The binder covers a mixed surface on killer suppression protein HigA from Eubacteriales, where basic side chains from a helix and nearby loops surround an exposed phenylalanine on a strand. It is a nanobody (VHH), numbered here sequentially along the chain and not by an antibody convention. All structures are computed, and every statement about binding rests on a predicted score for the interface, not on measurement.

Target sequence: MYIIFKDKKLEKTCLNQRRLIQKLGPENGRKMIQRLDSLRAADSLGIMLEFRIGGCHLLKEDRKGTCGLFLEHPYRLIIEPVWDVEPEDISQVNYYEVTVIRVLEVIDYHGN

Starting nanobody: EVQLVESGGGLVQAGGSLRLSCVASGITISLAFLAWYRQPPGNERDWVATINVDETQYADSVKGRFTVSRDNAKNTLYLQMNSLEPEDTATYYCWDEENKIWGQGTLVTVSS

Folding the sequences together gives this model.
Amino acid sequence: MYIIFKDKKLEKTCLNQRRLIQKLGPENGRKMIQRLDSLRAADSLGIMLEFRIGGCHLLKEDRKGTCGLFLEHPYRLIIEPVWDVEPEDISQVNYYEVTVIRVLEVIDYHGN
Amino acid sequence: EVQLVESGGGLVQAGGSLRLSCVASGITISLAFLAWYRQPPGNERDWVATINVDETQYADSVKGRFTVSRDNAKNTLYLQMNSLEPEDTATYYCWDEENKIWGQGTLVTVSS
Repeated sequence: MYIIFKDKKLEKTCLNQRRLIQKLGPENGRKMIQRLDSLRAADSLGIMLEFRIGGCHLLKEDRKGTCGLFLEHPYRLIIEPVWDVEPEDISQVNYYEVTVIRVLEVIDYHGN
Repeated sequence: EVQLVESGGGLVQAGGSLRLSCVASGITISLAFLAWYRQPPGNERDWVATINVDETQYADSVKGRFTVSRDNAKNTLYLQMNSLEPEDTATYYCWDEENKIWGQGTLVTVSS
């Protein structure tokens, strides 16, 4: 899939392995590289979700409309689909039509 | 709807082994993002292990001694605990990350 980033700073960090490792540490940096490679290789977000590649799953409640991927515990990569036309009903969408995703952030998912 | 029920806890001597079970309902265990946590007496819950579809992670304190596995036919997650130490004494909980559901826990006591 095509990957875009929430902002230029995040893009600069994610496209440079040394900066990823400096920002996230060696284990999370390596996992982040692996997750980005998996996202690039997948034909659609539907494939990522169906096979749960990298632990890809839909998030609920305050993060509804986004997906999480696993990094080193307790960290997660947060992404969202990029829609040509925003769906009115998120429960009725076909994720196999999503070919562009946006990287939003890396969070400590367990730390609240 | 989603329920997790742990069992298999008990009293065991140091150096011994136990296998804990987490029986799930309302989810498909083979696709779930599940974790084991433990709460030592008078302490907070500590992360033990996580299993997603194709990856497992372990806390440093249990690496090489504990193993997570699944039985899809029984919709059950296991924690095999070997070379148990008194410091492993805790109530063990199963956690479903997607649905944010805890089991009720099973007590493990390791005597010296």

Each step makes one substitution in the parent sequence, the best design up to that point.

## Step 1: N52I

Binder Asn52, in CDR2, only grazes target Phe70. With N52I, predicted affinity increases, and the substitution is kept. Isoleucine packs against the ring, probably because a branched hydrocarbon suits an aromatic face better than a polar amide does.

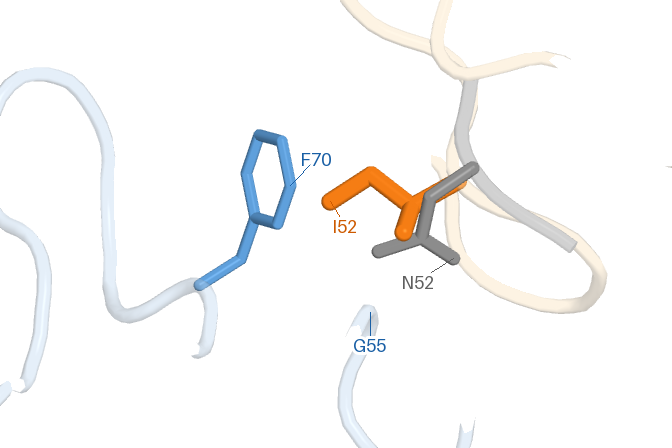
N52I beside target Gly55 and Phe70, with the old side chain gray, the new one orange and target residues blue. Only one of the repeated predictions is pictured each time, with dashes for its possible hydrogen bonds; the text counts only contacts that most of the models share.

## Step 2: E98D

In CDR3, Glu98 forms a salt bridge with target Arg52 and lies against His57. The E98D variant is inferior by the score and is dropped. Aspartate retains the bridge but loses His57, while binder Glu97 loses its contact with target Phe70. Glutamate's extra methylene appears to supply packing that charge alone cannot.

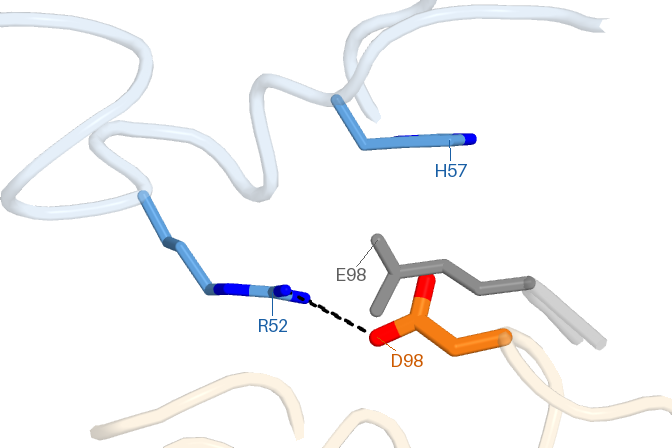
E98D with target Arg52 and His57.

## Step 3: D54G

Asp54 of CDR2 has no stable contact with the target. D54G proves superior by the score and joins the parent sequence. Glycine makes no stable contact either, so the interface offers no direct explanation; the loop may benefit from greater backbone freedom or the removal of a charge.

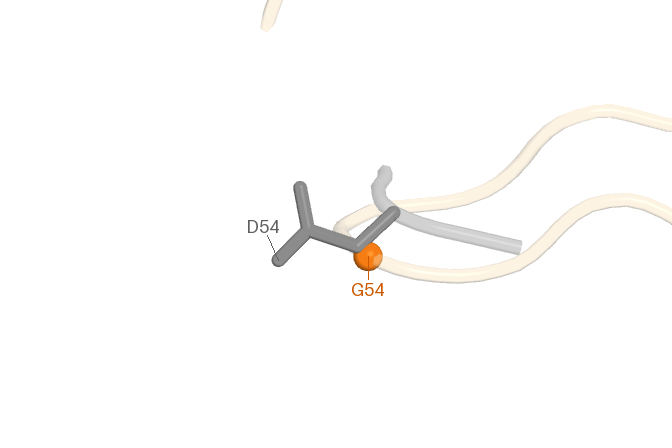
D54G, with no target residue near enough to be drawn.

## Step 4: Q57L

Gln57, in CDR2, hydrogen-bonds to the backbone of target Leu71 and His73 and rests on Glu72. Predicted affinity decreases with Q57L, so glutamine stays. Leucine merely brushes target Lys31, Leu71 and Glu72. Its side chain cannot form hydrogen bonds, which likely accounts for the loss.

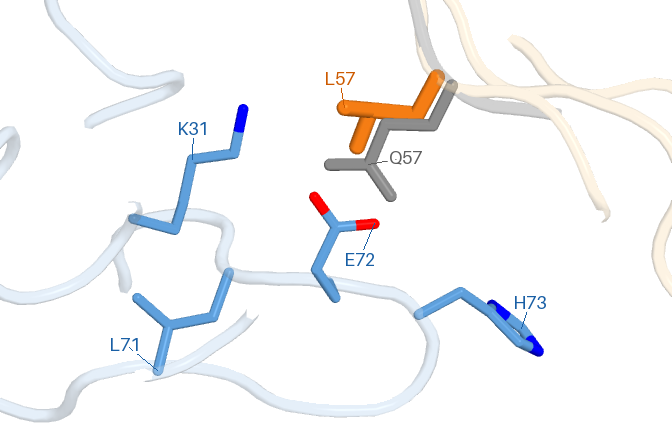
Q57L with target Lys31, Leu71, Glu72 and His73.

## Step 5: K100R

Lys100 of CDR3 hydrogen-bonds to target Tyr109 and packs against Asn112. K100R leaves the score essentially level and is not adopted. Arginine preserves the hydrogen bond without the Asn112 contact, suggesting that the latter contributes little.

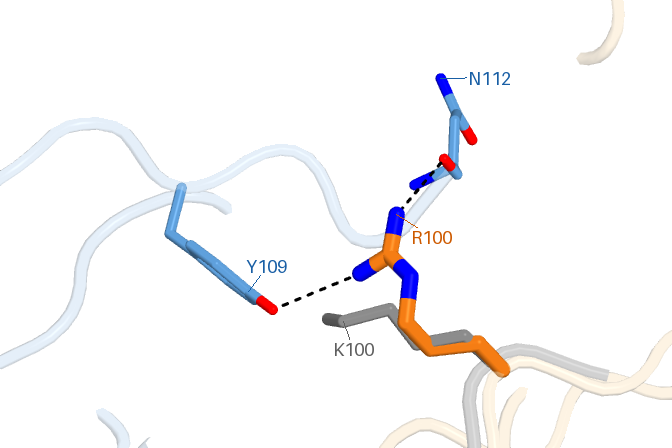
K100R with target Tyr109 and Asn112.

## Step 6: I52N

In the current parent sequence, Ile52 lies against target Gly54 and Phe70. I52N restores the original residue, and predicted affinity decreases sharply; isoleucine is retained. Asparagine again scarcely reaches Phe70, supporting the inference that nonpolar packing matters here.

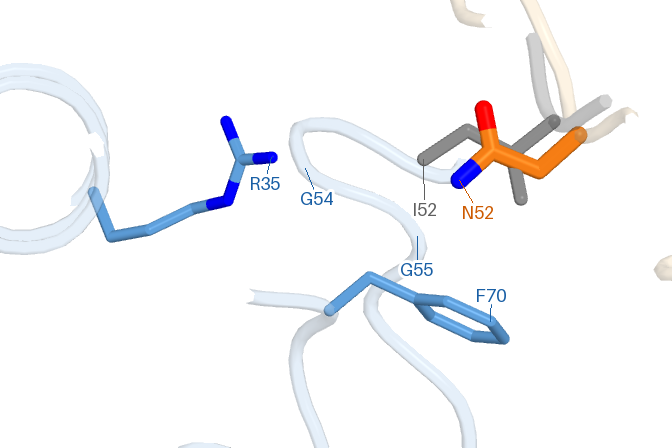
I52N with target Arg35, Gly54, Gly55 and Phe70.

## Step 7: V53P

Val53, in CDR2, leans on target Arg52. By the score, V53P is comparable to the parent sequence, which is left unchanged. Proline makes the same contact, so either small nonpolar residue seems adequate.

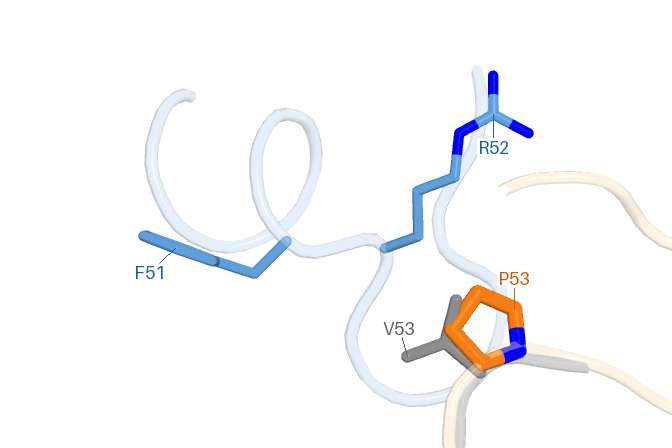
V53P with target Phe51 and Arg52.

## Step 8: Q57N

Q57N shortens the binder glutamine that bonds to the backbone of target Leu71 and His73 and packs on Glu72. The variant is far inferior by the score and is discarded. Asparagine only skims target Lys31 and Glu72, and a new contact between binder Leu31 and target Arg52 does not compensate. The amide apparently needs glutamine's length to reach the backbone.

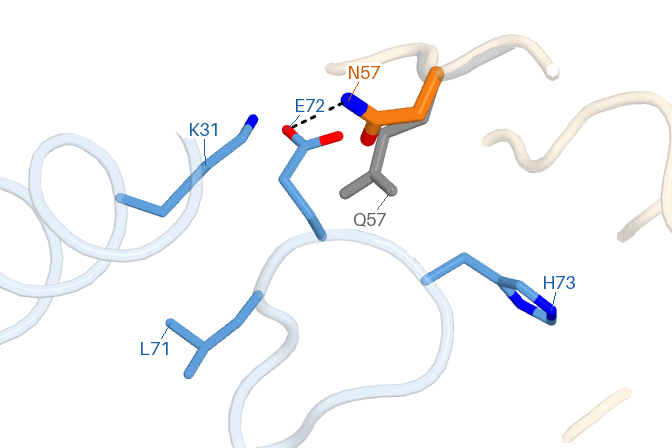
Q57N with target Lys31, Leu71, Glu72 and His73.

## Step 9: W95R

Trp95 of CDR3 packs against target Gly111 and Asn112. Predicted affinity hardly moves with W95R, and tryptophan remains. Arginine keeps only the Gly111 contact. Elsewhere, binder Tyr37 meets target His73, while binder Glu97 loses its salt bridge to target Arg76; these changes may offset one another.

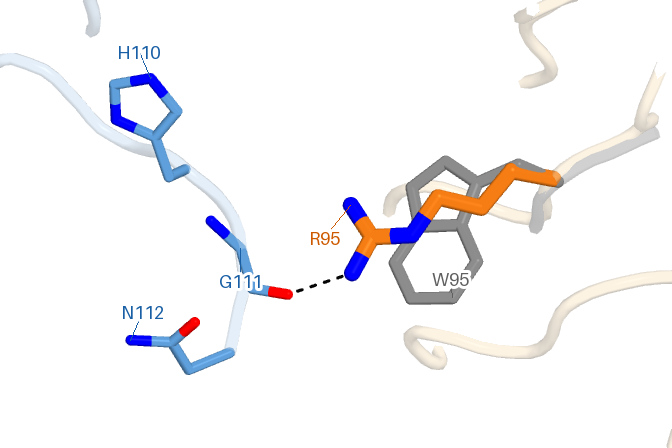
W95R with target His110, Gly111 and Asn112.

## Step 10: I52L

I52L exchanges the binder isoleucine, in contact with target Gly54 and Phe70, for its isomer. The result is inferior by the score and is set aside. Leucine still packs on Phe70 but misses Gly54, although binder Leu31 gains contact with target Arg52. Shape thus seems to matter alongside hydrophobicity, with branching near the backbone giving the closer fit.

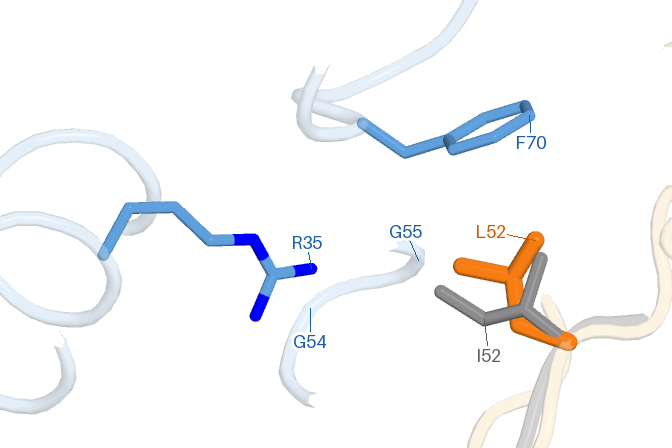
I52L with target Arg35, Gly54, Gly55 and Phe70.

## Step 11: K100E

K100E reverses the charge of the binder lysine that engages target Tyr109 and Asn112. Predicted affinity is about the same, and the parent sequence stands. Glutamate loses both contacts and sits near the like charge of target Glu61. That even this is tolerated suggests the position bears little of the interface.

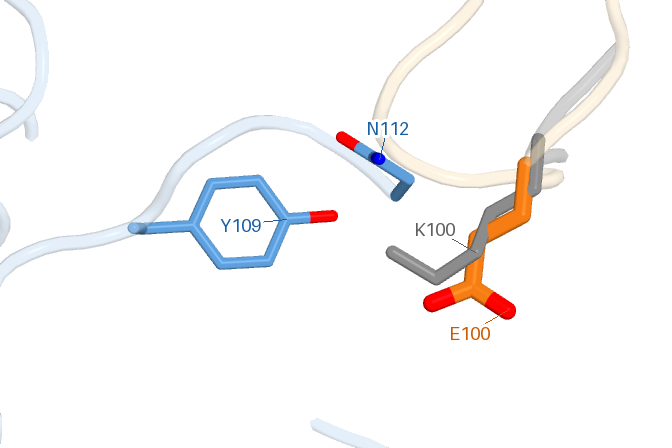
K100E with target Tyr109 and Asn112.

## Step 12: I52G

I52G removes the binder side chain that covers target Gly54 and Phe70. A large decrease in predicted affinity follows, and the substitution is rejected. Glycine makes almost no contact with Phe70, and the surrounding interface shifts. Binder Glu55 now packs on that ring, and binder Glu97 and Asn99 hydrogen-bond to target His57 and Lys60, respectively. Meanwhile, binder Gln57 loses target Glu72, and binder Lys100 its bond to target Tyr109. The new contacts seem unable to replace isoleucine's packing.

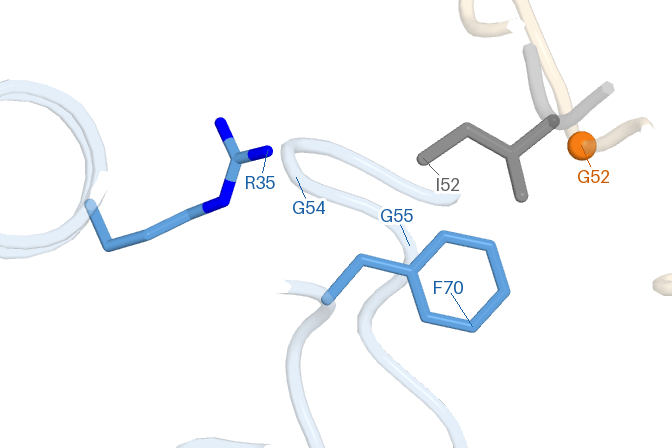
I52G with target Arg35, Gly54, Gly55 and Phe70.

## Step 13: Q57R

Q57R places a long, basic side chain where binder Gln57 bonds to the backbone of target Leu71 and His73 and touches Glu72. This variant is inferior by the score, so glutamine is kept. Arginine holds only the Leu71 bond and brings its charge close to target Lys31 and Arg35. Repulsion may add to the cost of an incomplete backbone anchor, a defect shared by leucine and asparagine.

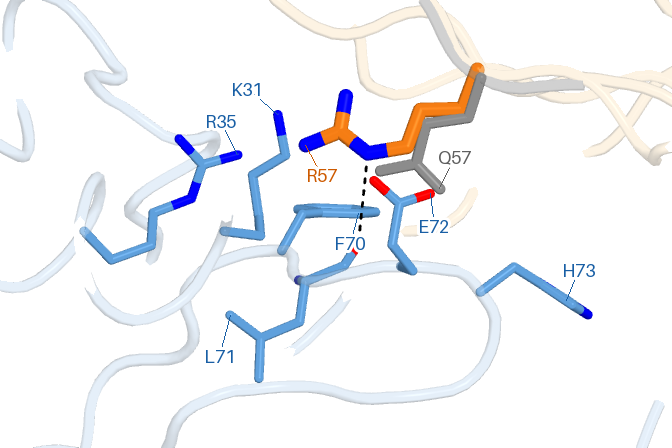
Q57R with target Lys31, Arg35, Phe70, Leu71, Glu72 and His73.

## Step 14: F33L

Phe33, in CDR1, packs among target Arg52, Gly55, His57 and Phe70. F33L increases predicted affinity and enters the parent sequence. Leucine touches the same residues, and binder Glu97 now also packs on target His57. The smaller side chain may fill the site with less crowding, letting CDR3 settle closer.

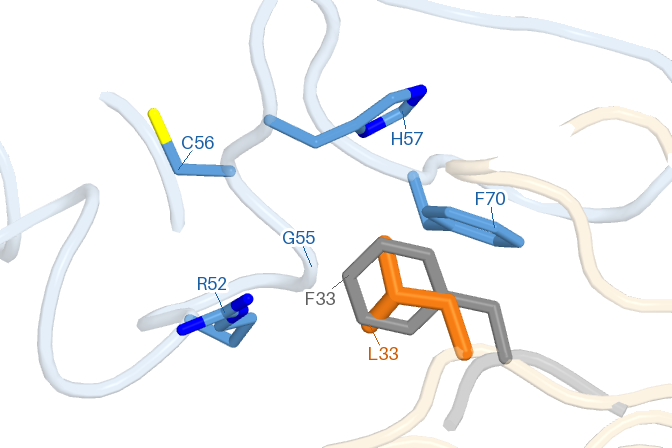
F33L with target Arg52, Gly55, Cys56, His57 and Phe70.

## Step 15: E55T

Glu55 of CDR2 forms salt bridges with target Lys31 and Arg35. With E55T the design is markedly inferior by the score, and glutamate is retained. Threonine finds no lasting partner. Binder Val53 gains contact with target Arg52, but binder Leu33, Ile52 and Gln57 lose target Phe70, Gly54 and Glu72, respectively. The salt bridges probably help hold the neighbouring residues in place.

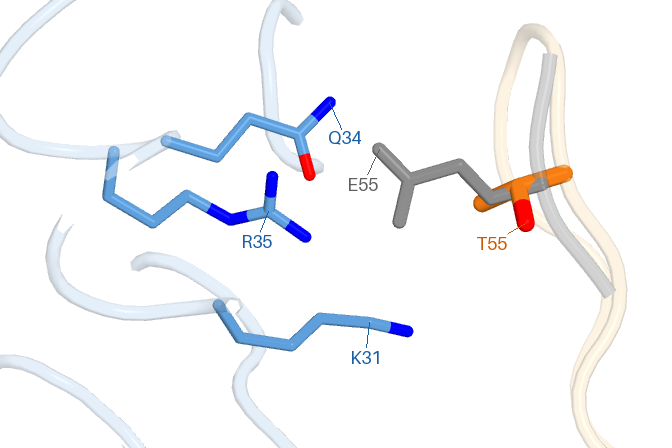
E55T with target Lys31, Gln34 and Arg35.

## Step 16: N99D

Asn99, in CDR3, has only marginal contact with target Lys60 in the current parent sequence. Predicted affinity decreases steeply with N99D, which is not carried forward. Aspartate is just as marginal and forms no salt bridge, so the contacts leave the result unexplained. A third consecutive acid, after binder Glu97 and Glu98, might disturb the loop.

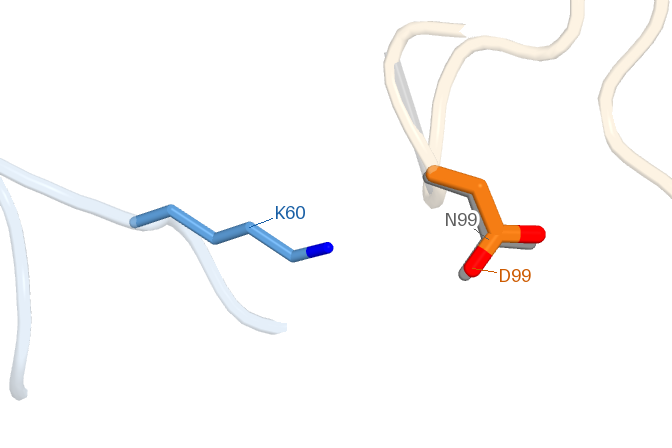
N99D with target Lys60.

## Step 17: K100Y

Binder Lys100 at this point hydrogen-bonds to target Tyr109. K100Y is neither superior nor inferior by the score, and lysine stays. Tyrosine gives up the bond and packs on target Lys60 instead. Like the arginine and glutamate variants, it points to a permissive position.

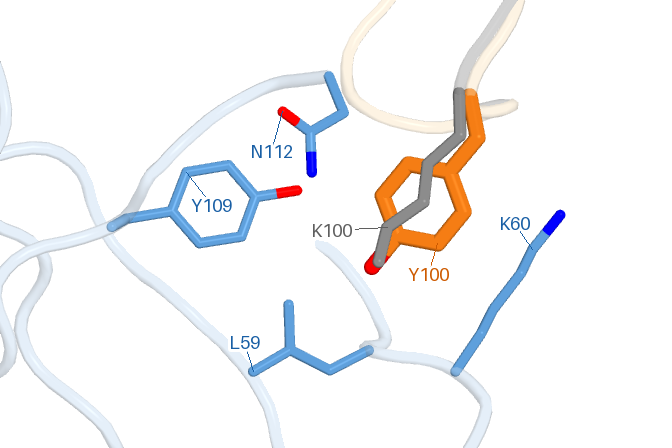
K100Y with target Leu59, Lys60, Tyr109 and Asn112.

## The resulting design and the target's preferences

The best design carries F33L/N52I/D54G. It is far superior to the starting nanobody by the score, and its interface is predicted with confidence.

Final nanobody: EVQLVESGGGLVQAGGSLRLSCVASGITISLALLAWYRQPPGNERDWVATIIVGETQYADSVKGRFTVSRDNAKNTLYLQMNSLEPEDTATYYCWDEENKIWGQGTLVTVSS

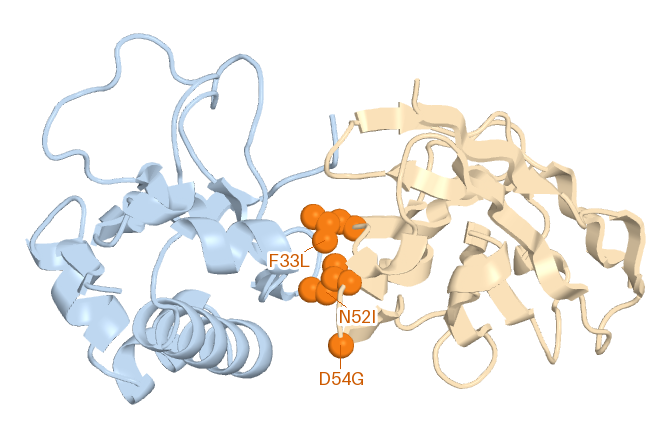
The final complex, with the target pale blue, the binder pale orange and side chains that differ from the start shown as orange spheres.

The predictions favor closely fitted aliphatic side chains around target Phe70: isoleucine at binder position 52, which also reaches target Gly54, and leucine in preference to phenylalanine at position 33. Around this centre they favor polar residues of sufficient length. Binder Glu55 pairs with target Lys31 and Arg35, binder Gln57 bonds to the backbone of target Leu71 and His73, and binder Glu98 spans target Arg52 and His57. Glycine is preferred to aspartate at binder position 54, despite making no stable contact.

Binder Trp47 against target His73, Thr50 against Phe70, and Glu97 against His57, Phe70, Arg76 and Tyr109 also belong to the modelled interface, but were never varied. Binder positions 53, 95 and 100 tolerate the replacements tried. The predictions argue against shortening the binder side chains at 57 or 98, removing the acid at 55, introducing one at 99, placing leucine or arginine at 57, or exchanging the isoleucine at 52 for a polar, smaller or differently branched residue.